The starting design is a nanobody (VHH) modelled against a protein-glutamate methylesterase from Sulfuricurvum.

Target sequence: MNISSLILIGASTGGPGRIYSILSALESHFVGSVVIAQHMSAPFIPSFINQLQSIVSLPIISVNEPQKIKRAHIYVCSVTSELVLKGGEVWIEPMEEGDYPYNPQIDRLFASASSLPASMRRLGIILTGIGDDGALGALSLYESGGECLFESEESSIVYGMPRRAKELVSNAHVAGIVEIIERIKDFGGCRV

Starting nanobody: QVQLVESGGGLVQPGGSLRLSCAASGFIDSDDGIGWFRQDPGKEREFVAALFLEFGWEAYADSVKGRFTISRDNAKNTLYLQMNNPKPEDTAVYYCARWSEGYNILSTEKDDYWGQGTQVTVSS

Here is the predicted structure of the unmutated complex.
């Protein structure tokens, strides 16, 4: 297994700006694995990835087919996707879904991380957005020993999703985007 | 209340160019999406291009990427679709649309607005 830290980011309304800020701050020594579920219709995701790739040196991979999770890689869910352990390796796989109103579902991504080995450090981050997608998934992740971090009201464009997540995971840390960026860098940085 | 009026459709030869316009009246929120869709009779509407106002991002369907360009004149509240090198399969009724929830368009949303459409025919 080539990875030891996994960072999950869920966002909706206002999320692209937050994700831009996060990724633009990642430096060449960052070795974390990042998986992003931004509420966005699938046809828009290739352009979103193109914009993000222009400001970050780490490769960004669109998840539209099964992908092995690698160190120092960023994965953007094109459709609802779940993490799975296969032969000791972490994979991310697109899932079948019917008439689901949100793409990609954040709950399913976060909940799927709860079944990964306890030795894998996992950080689930819920950013600005309307609704409550991700709150139940964050609870599953937290109960499995993962860490959670939710955007503060003062930092959020829309304080819906992070508020709902905080209501379910009341002990999770709450922070503004500047501190969230610092925590991501510490979590996925190369420590000696 | 938002009204959208398309213009600029017509007959174009393959390899030529055509520019569609969409004049918007009413307020368009910075977190809205605006863009172009197209439809052949008896088929579902197909995404063509979108502009996301919050950061000025552009999105394109794979079938038109590199050939079509979306743009906006903020002063006139007008959206454009520049269609370069059109192909016969680009023949369709083109619709301008505005939707709430910017990056997550659902064609059945109450707050979505659509124009009446303009026909583009690319001669074969």

All structures and effects on binding described here come from computation, not experiment. Numbering runs sequentially along each chain and follows no antibody scheme.

The binder's F47, A50, F52, A59, W99 and I105 gather around target F44, on a helix. In CDR2, F55 and W57 cover target P16 and its surroundings. In CDR3, Y103 lies against target P16 and M40 and pairs its backbone with that of target S41.

What does F52G+E54I+N104F do to this design?

Predicted affinity decreases sharply, and the starting design stays. Originally, F52 rests on target F44, E54 grazes target G14, and N104 hydrogen bonds to the backbone of target P101. The variant cannot be placed reliably, so its contacts are unknown. Losing the ring at 52 is a plausible cost, but no single mutation can be blamed.

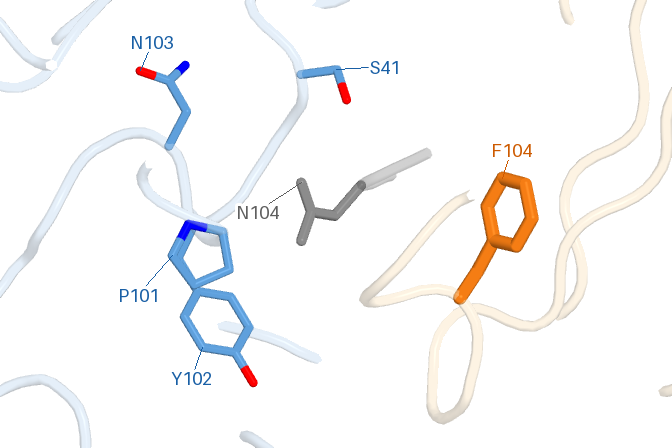
N104F laid onto the earlier pose near target S41, P101, Y102 and N103, with the old side chain gray, the new one orange and target residues blue. Only one of the repeated predictions is pictured each time, with dashes for its possible hydrogen bonds; only those that persist from model to model count as bonds in the text.

How does I105P fare?

It is a poorer predicted binder and is dropped. Proline still contacts target F44, as isoleucine does, but the backbone hydrogen bond to target S41 disappears. Proline has no amide hydrogen and restricts the backbone, either of which may hurt here.

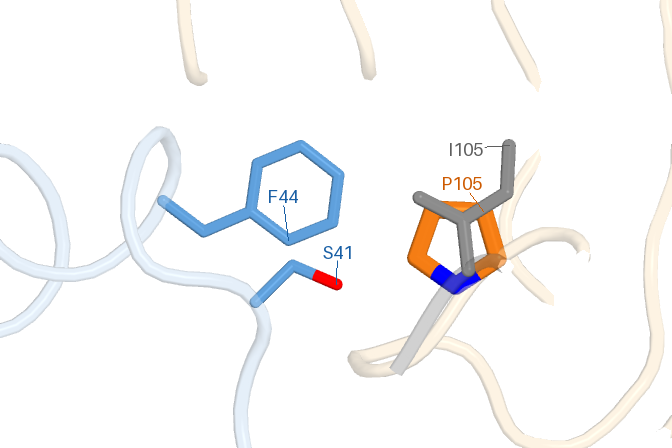
I105P beside target S41 and F44.

What happens with N104M?

Computed binding goes up substantially, making this the best design so far. Asparagine's hydrogen bond to the backbone of target P101 gives way to methionine packing against target H39. Binder Y103 gains a hydrogen bond to the backbone of target G14, while F55 leaves target P16. A flexible, nonpolar side chain may seat CDR3 better against these target loops.

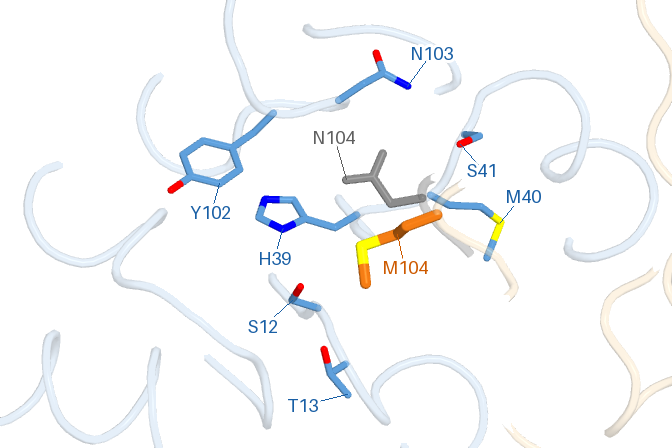
N104M among target S12, T13, H39, M40, S41, Y102 and N103.

What is the effect of adding A50M+W57M+I105V?

The predicted effect is strongly negative, and none is kept. M50 meets target F44, as alanine does. M57 retains tryptophan's contacts with target M40, F44 and F48 but loses S47 and Q51, including a hydrogen bond to Q51. V105 only brushes target S41, giving up isoleucine's backbone bond to it and its contact with F44. New contacts from binder F55 and L106 apparently cannot compensate, though each mutation's share is unknown.

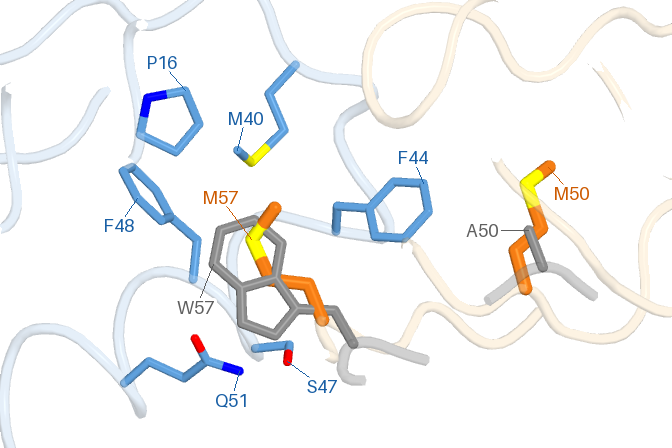
W57M and A50M with target P16, M40, F44, S47, F48 and Q51.

And W57L as a single mutation?

Predicted affinity increases, so W57L joins N104M. Leucine reaches the same target residues as tryptophan, M40, F44, S47, F48 and Q51, without the hydrogen bond to Q51. Binder F55 now bonds to that glutamine through its backbone and returns to target P16. A compact, branched side chain seems sufficient for this largely nonpolar patch and may let CDR2 settle more comfortably.

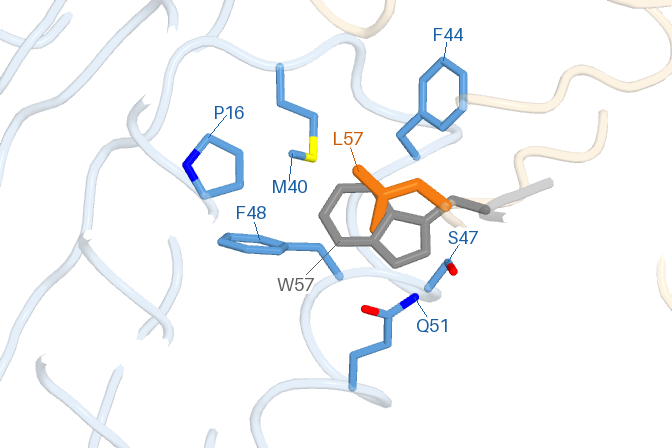
W57L with target P16, M40, F44, S47, F48 and Q51.

What comes of F55L+M104L+I105S?

The combination is predicted to be beneficial and becomes the best design so far. L55 keeps target P16 and the backbone bond to Q51, while shedding phenylalanine's contacts with target G17, Y20 and F48. M104 by this stage leans on target Y102, whereas L104 spans both H39 and Y102. I105 has no steady contact left, and S105 merely skims target S41. Better packing at 104 or a polar residue at the little-used 105 could help, but the credit cannot be divided.

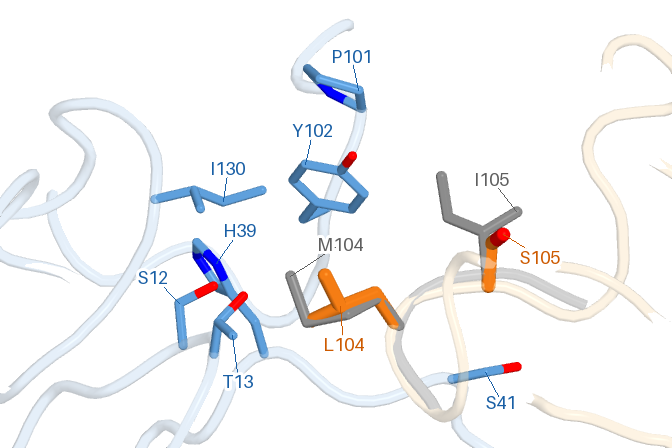
M104L and I105S near target S12, T13, H39, S41, P101, Y102 and I130.

How does the design respond to G102S+Y103S+L104M?

Computed binding goes down steeply, and the set is discarded. Binder Y103 normally packs against target P16, M40 and F44 and hydrogen bonds to the backbones of S12, G14 and S41. Serine makes only glancing contacts, and M104 leaves target H39 and Y102 to take over the packing and the S41 pairing. S102 gains a hydrogen bond to target T13. The rearranged loop seems a poor substitute, although the three effects are entangled.

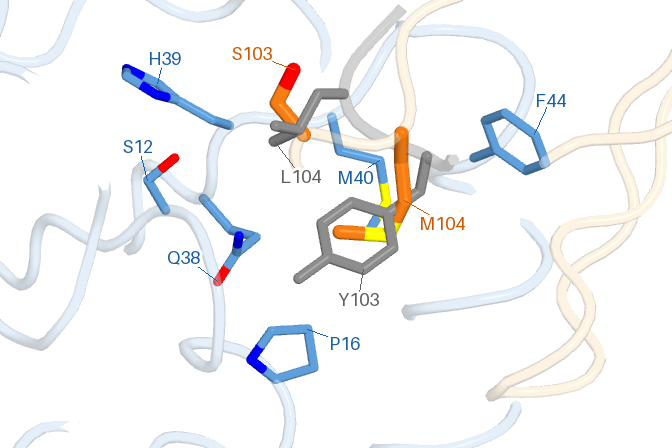
Y103S and L104M near target S12, P16, Q38, H39, M40 and F44, with the old binder laid onto the new pose.

What does Y103K do by itself?

It gives a far poorer predicted binder and is not kept. Lysine finds no lasting contact in place of tyrosine's packing and hydrogen bonds. Binder L104 moves toward target M40 and S41 and releases Y102. This single mutation suggests that the tyrosine anchors CDR3, and that a flexible, charged chain cannot fill its nonpolar site.

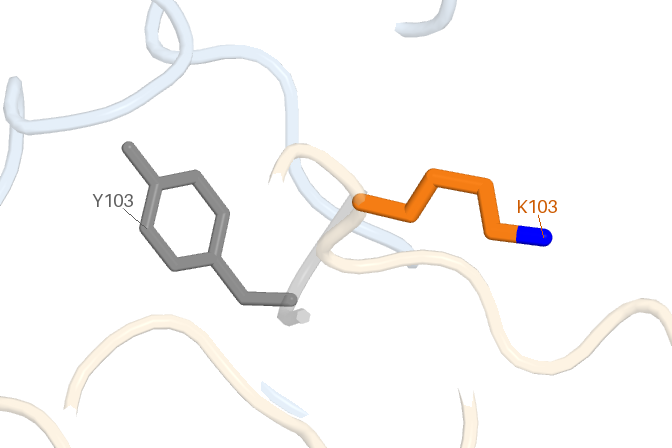
Y103K with the old binder laid onto the new pose and no target residue near enough to draw.

What about G102R?

Predicted affinity decreases greatly, so glycine stays. Glycine hardly touches target F44, while arginine reaches target I130 and the pose shifts. Binder Y103 loses its bonds to target S12 and G14, and E101 moves from target Y102 to S41 and F44. Glycine's small size or backbone freedom probably helps position the neighboring tyrosine.

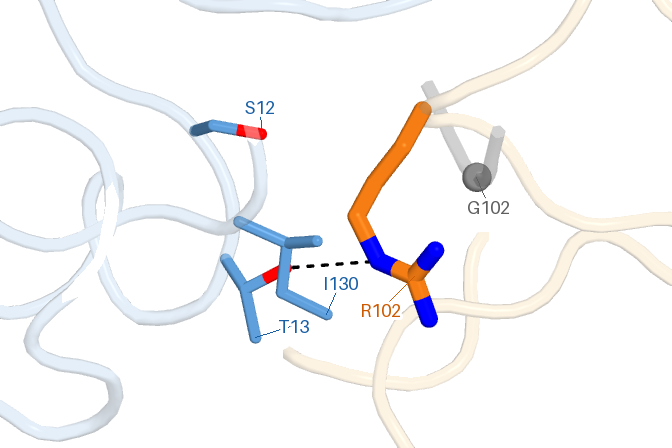
G102R near target S12, T13 and I130, with the old binder laid onto the new pose.

How does E101Q compare with the best design so far?

It is predicted to be neutral and is not adopted. Glutamate hydrogen bonds to target Y102, whereas the similarly sized but uncharged glutamine holds no steady contact. That bond therefore appears to contribute little.

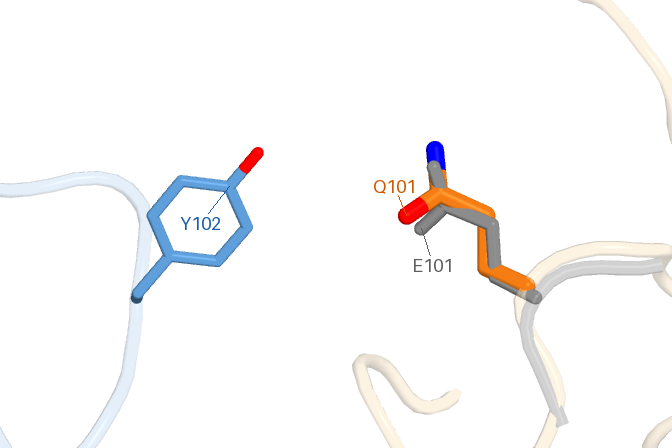
E101Q beside target Y102.

What follows from F52W+Y103S+L106F?

The set is predicted to be strongly deleterious and is rejected. W52 adds target M40 to the existing F44 contact, and F106 presses on target S41, P43 and F44, which leucine only grazes. S103 keeps the backbone pairing with target S41 but loses tyrosine's packing and its bonds to S12 and G14. Binder A50 and L104 also lose contacts. Removing the tyrosine is a likely cost, given Y103K, though this design does not isolate it.

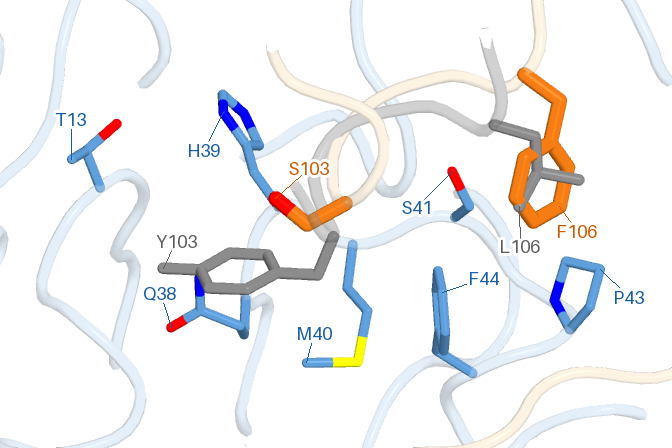
Y103S and L106F with target T13, Q38, H39, M40, S41, P43 and F44.

What is the result of E58I?

Computed binding is essentially unchanged, and glutamate is retained. Both residues hydrogen bond to target S47 through the binder's backbone, which may explain why swapping a charged side chain for a nonpolar one matters so little.

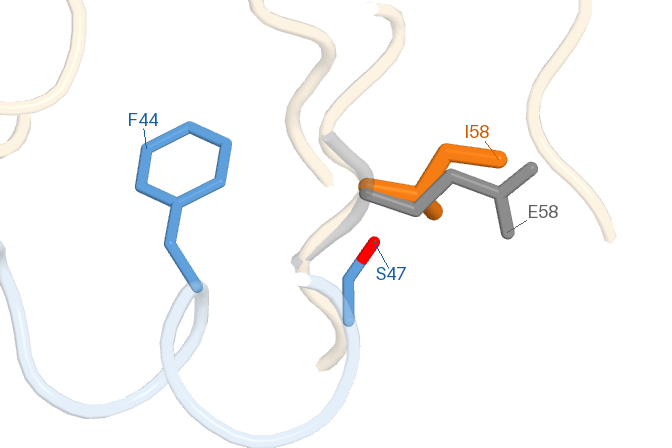
E58I near target F44 and S47.

How does E101Y turn out?

The predicted effect is negative, so it is set aside. Tyrosine trades the hydrogen bond to target Y102 for contact with target I130. Since glutamine loses the same bond without penalty, the bulky ring is the likelier problem.

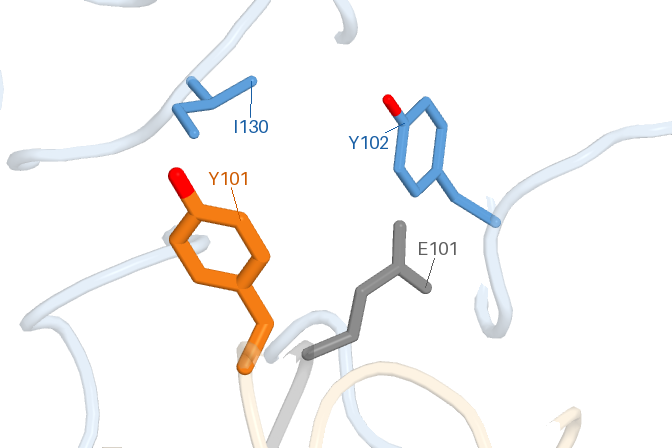
E101Y with target Y102 and I130.

Where does L51R lead?

Predicted affinity decreases, and leucine remains. Either residue makes only faint contact with target F44, so the contacts do not explain this result.

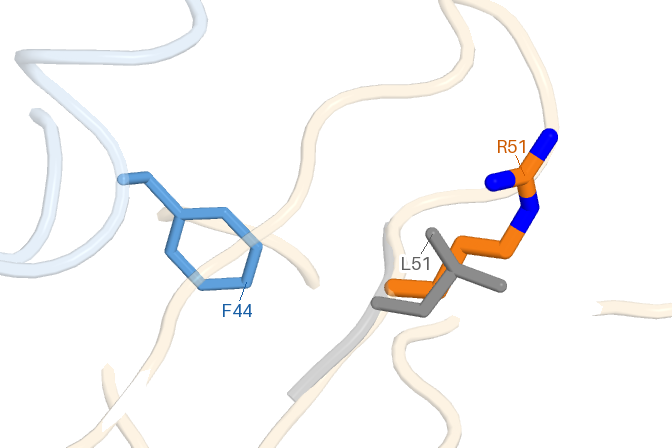
L51R near target F44.

What does A50R+G102E+Y103F produce?

It produces a much poorer predicted binder, which is not carried forward. The nanobody sits elsewhere on the target. R50 leaves target F44 and just reaches A72, E102 lies near the like charge of target E89, and F103 contacts a different patch that includes target S4, I69 and V90. Crowding at 50, loss of glycine and loss of the tyrosine hydroxyl could each disfavor the original pose.

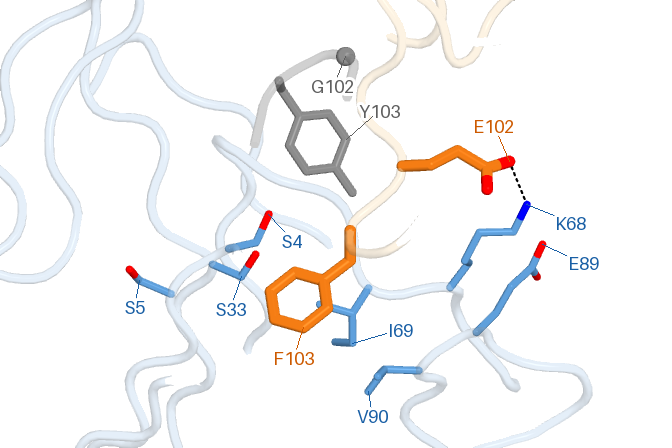
Y103F and G102E near target S4, S5, S33, K68, I69, E89 and V90, with the old binder laid onto the new pose.

Which design is best overall?

It carries F55L+W57L+N104L+I105S and is a far better predicted binder than the start, with a confidently modelled interface.

Final sequence: QVQLVESGGGLVQPGGSLRLSCAASGFIDSDDGIGWFRQDPGKEREFVAALFLELGLEAYADSVKGRFTISRDNAKNTLYLQMNNPKPEDTAVYYCARWSEGYLSLSTEKDDYWGQGTQVTVSS

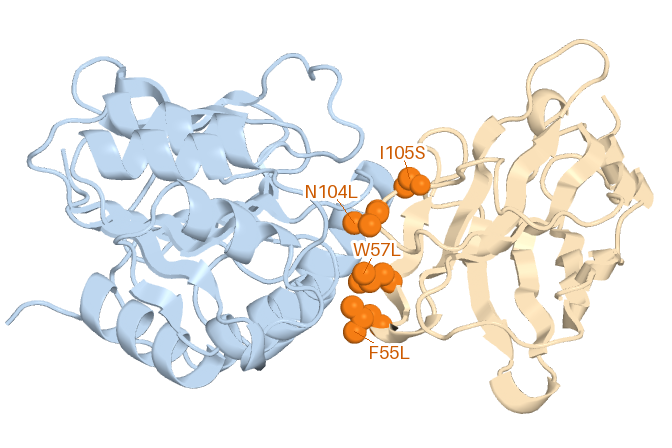
The final complex, with the target pale blue, the binder pale orange and side chains that differ from the start as orange spheres.

What does this target want from a binder?

The predictions favor nonpolar cover over target P16, M40, P43, F44 and F48, supplied by the binder's aromatic F47 and F52, small A50 and A59, and leucines at 55 and 57. In CDR3 they favor tyrosine at 103, which combines ring packing with hydrogen bonds to the target's backbone. It is best flanked by glycine at 102 and a medium-sized hydrophobic residue at 104, facing target H39 and Y102. The binder's backbone supplies hydrogen bonds to target S41, S47 and Q51.

The binder accommodates isoleucine at 58, glutamine at 101 and serine at 105. The predictions disfavor replacing Y103, arginine at 51 or 102, tyrosine at 101 and proline at 105. Changes to A50 or F52 also warrant caution, although they appear only alongside other mutations.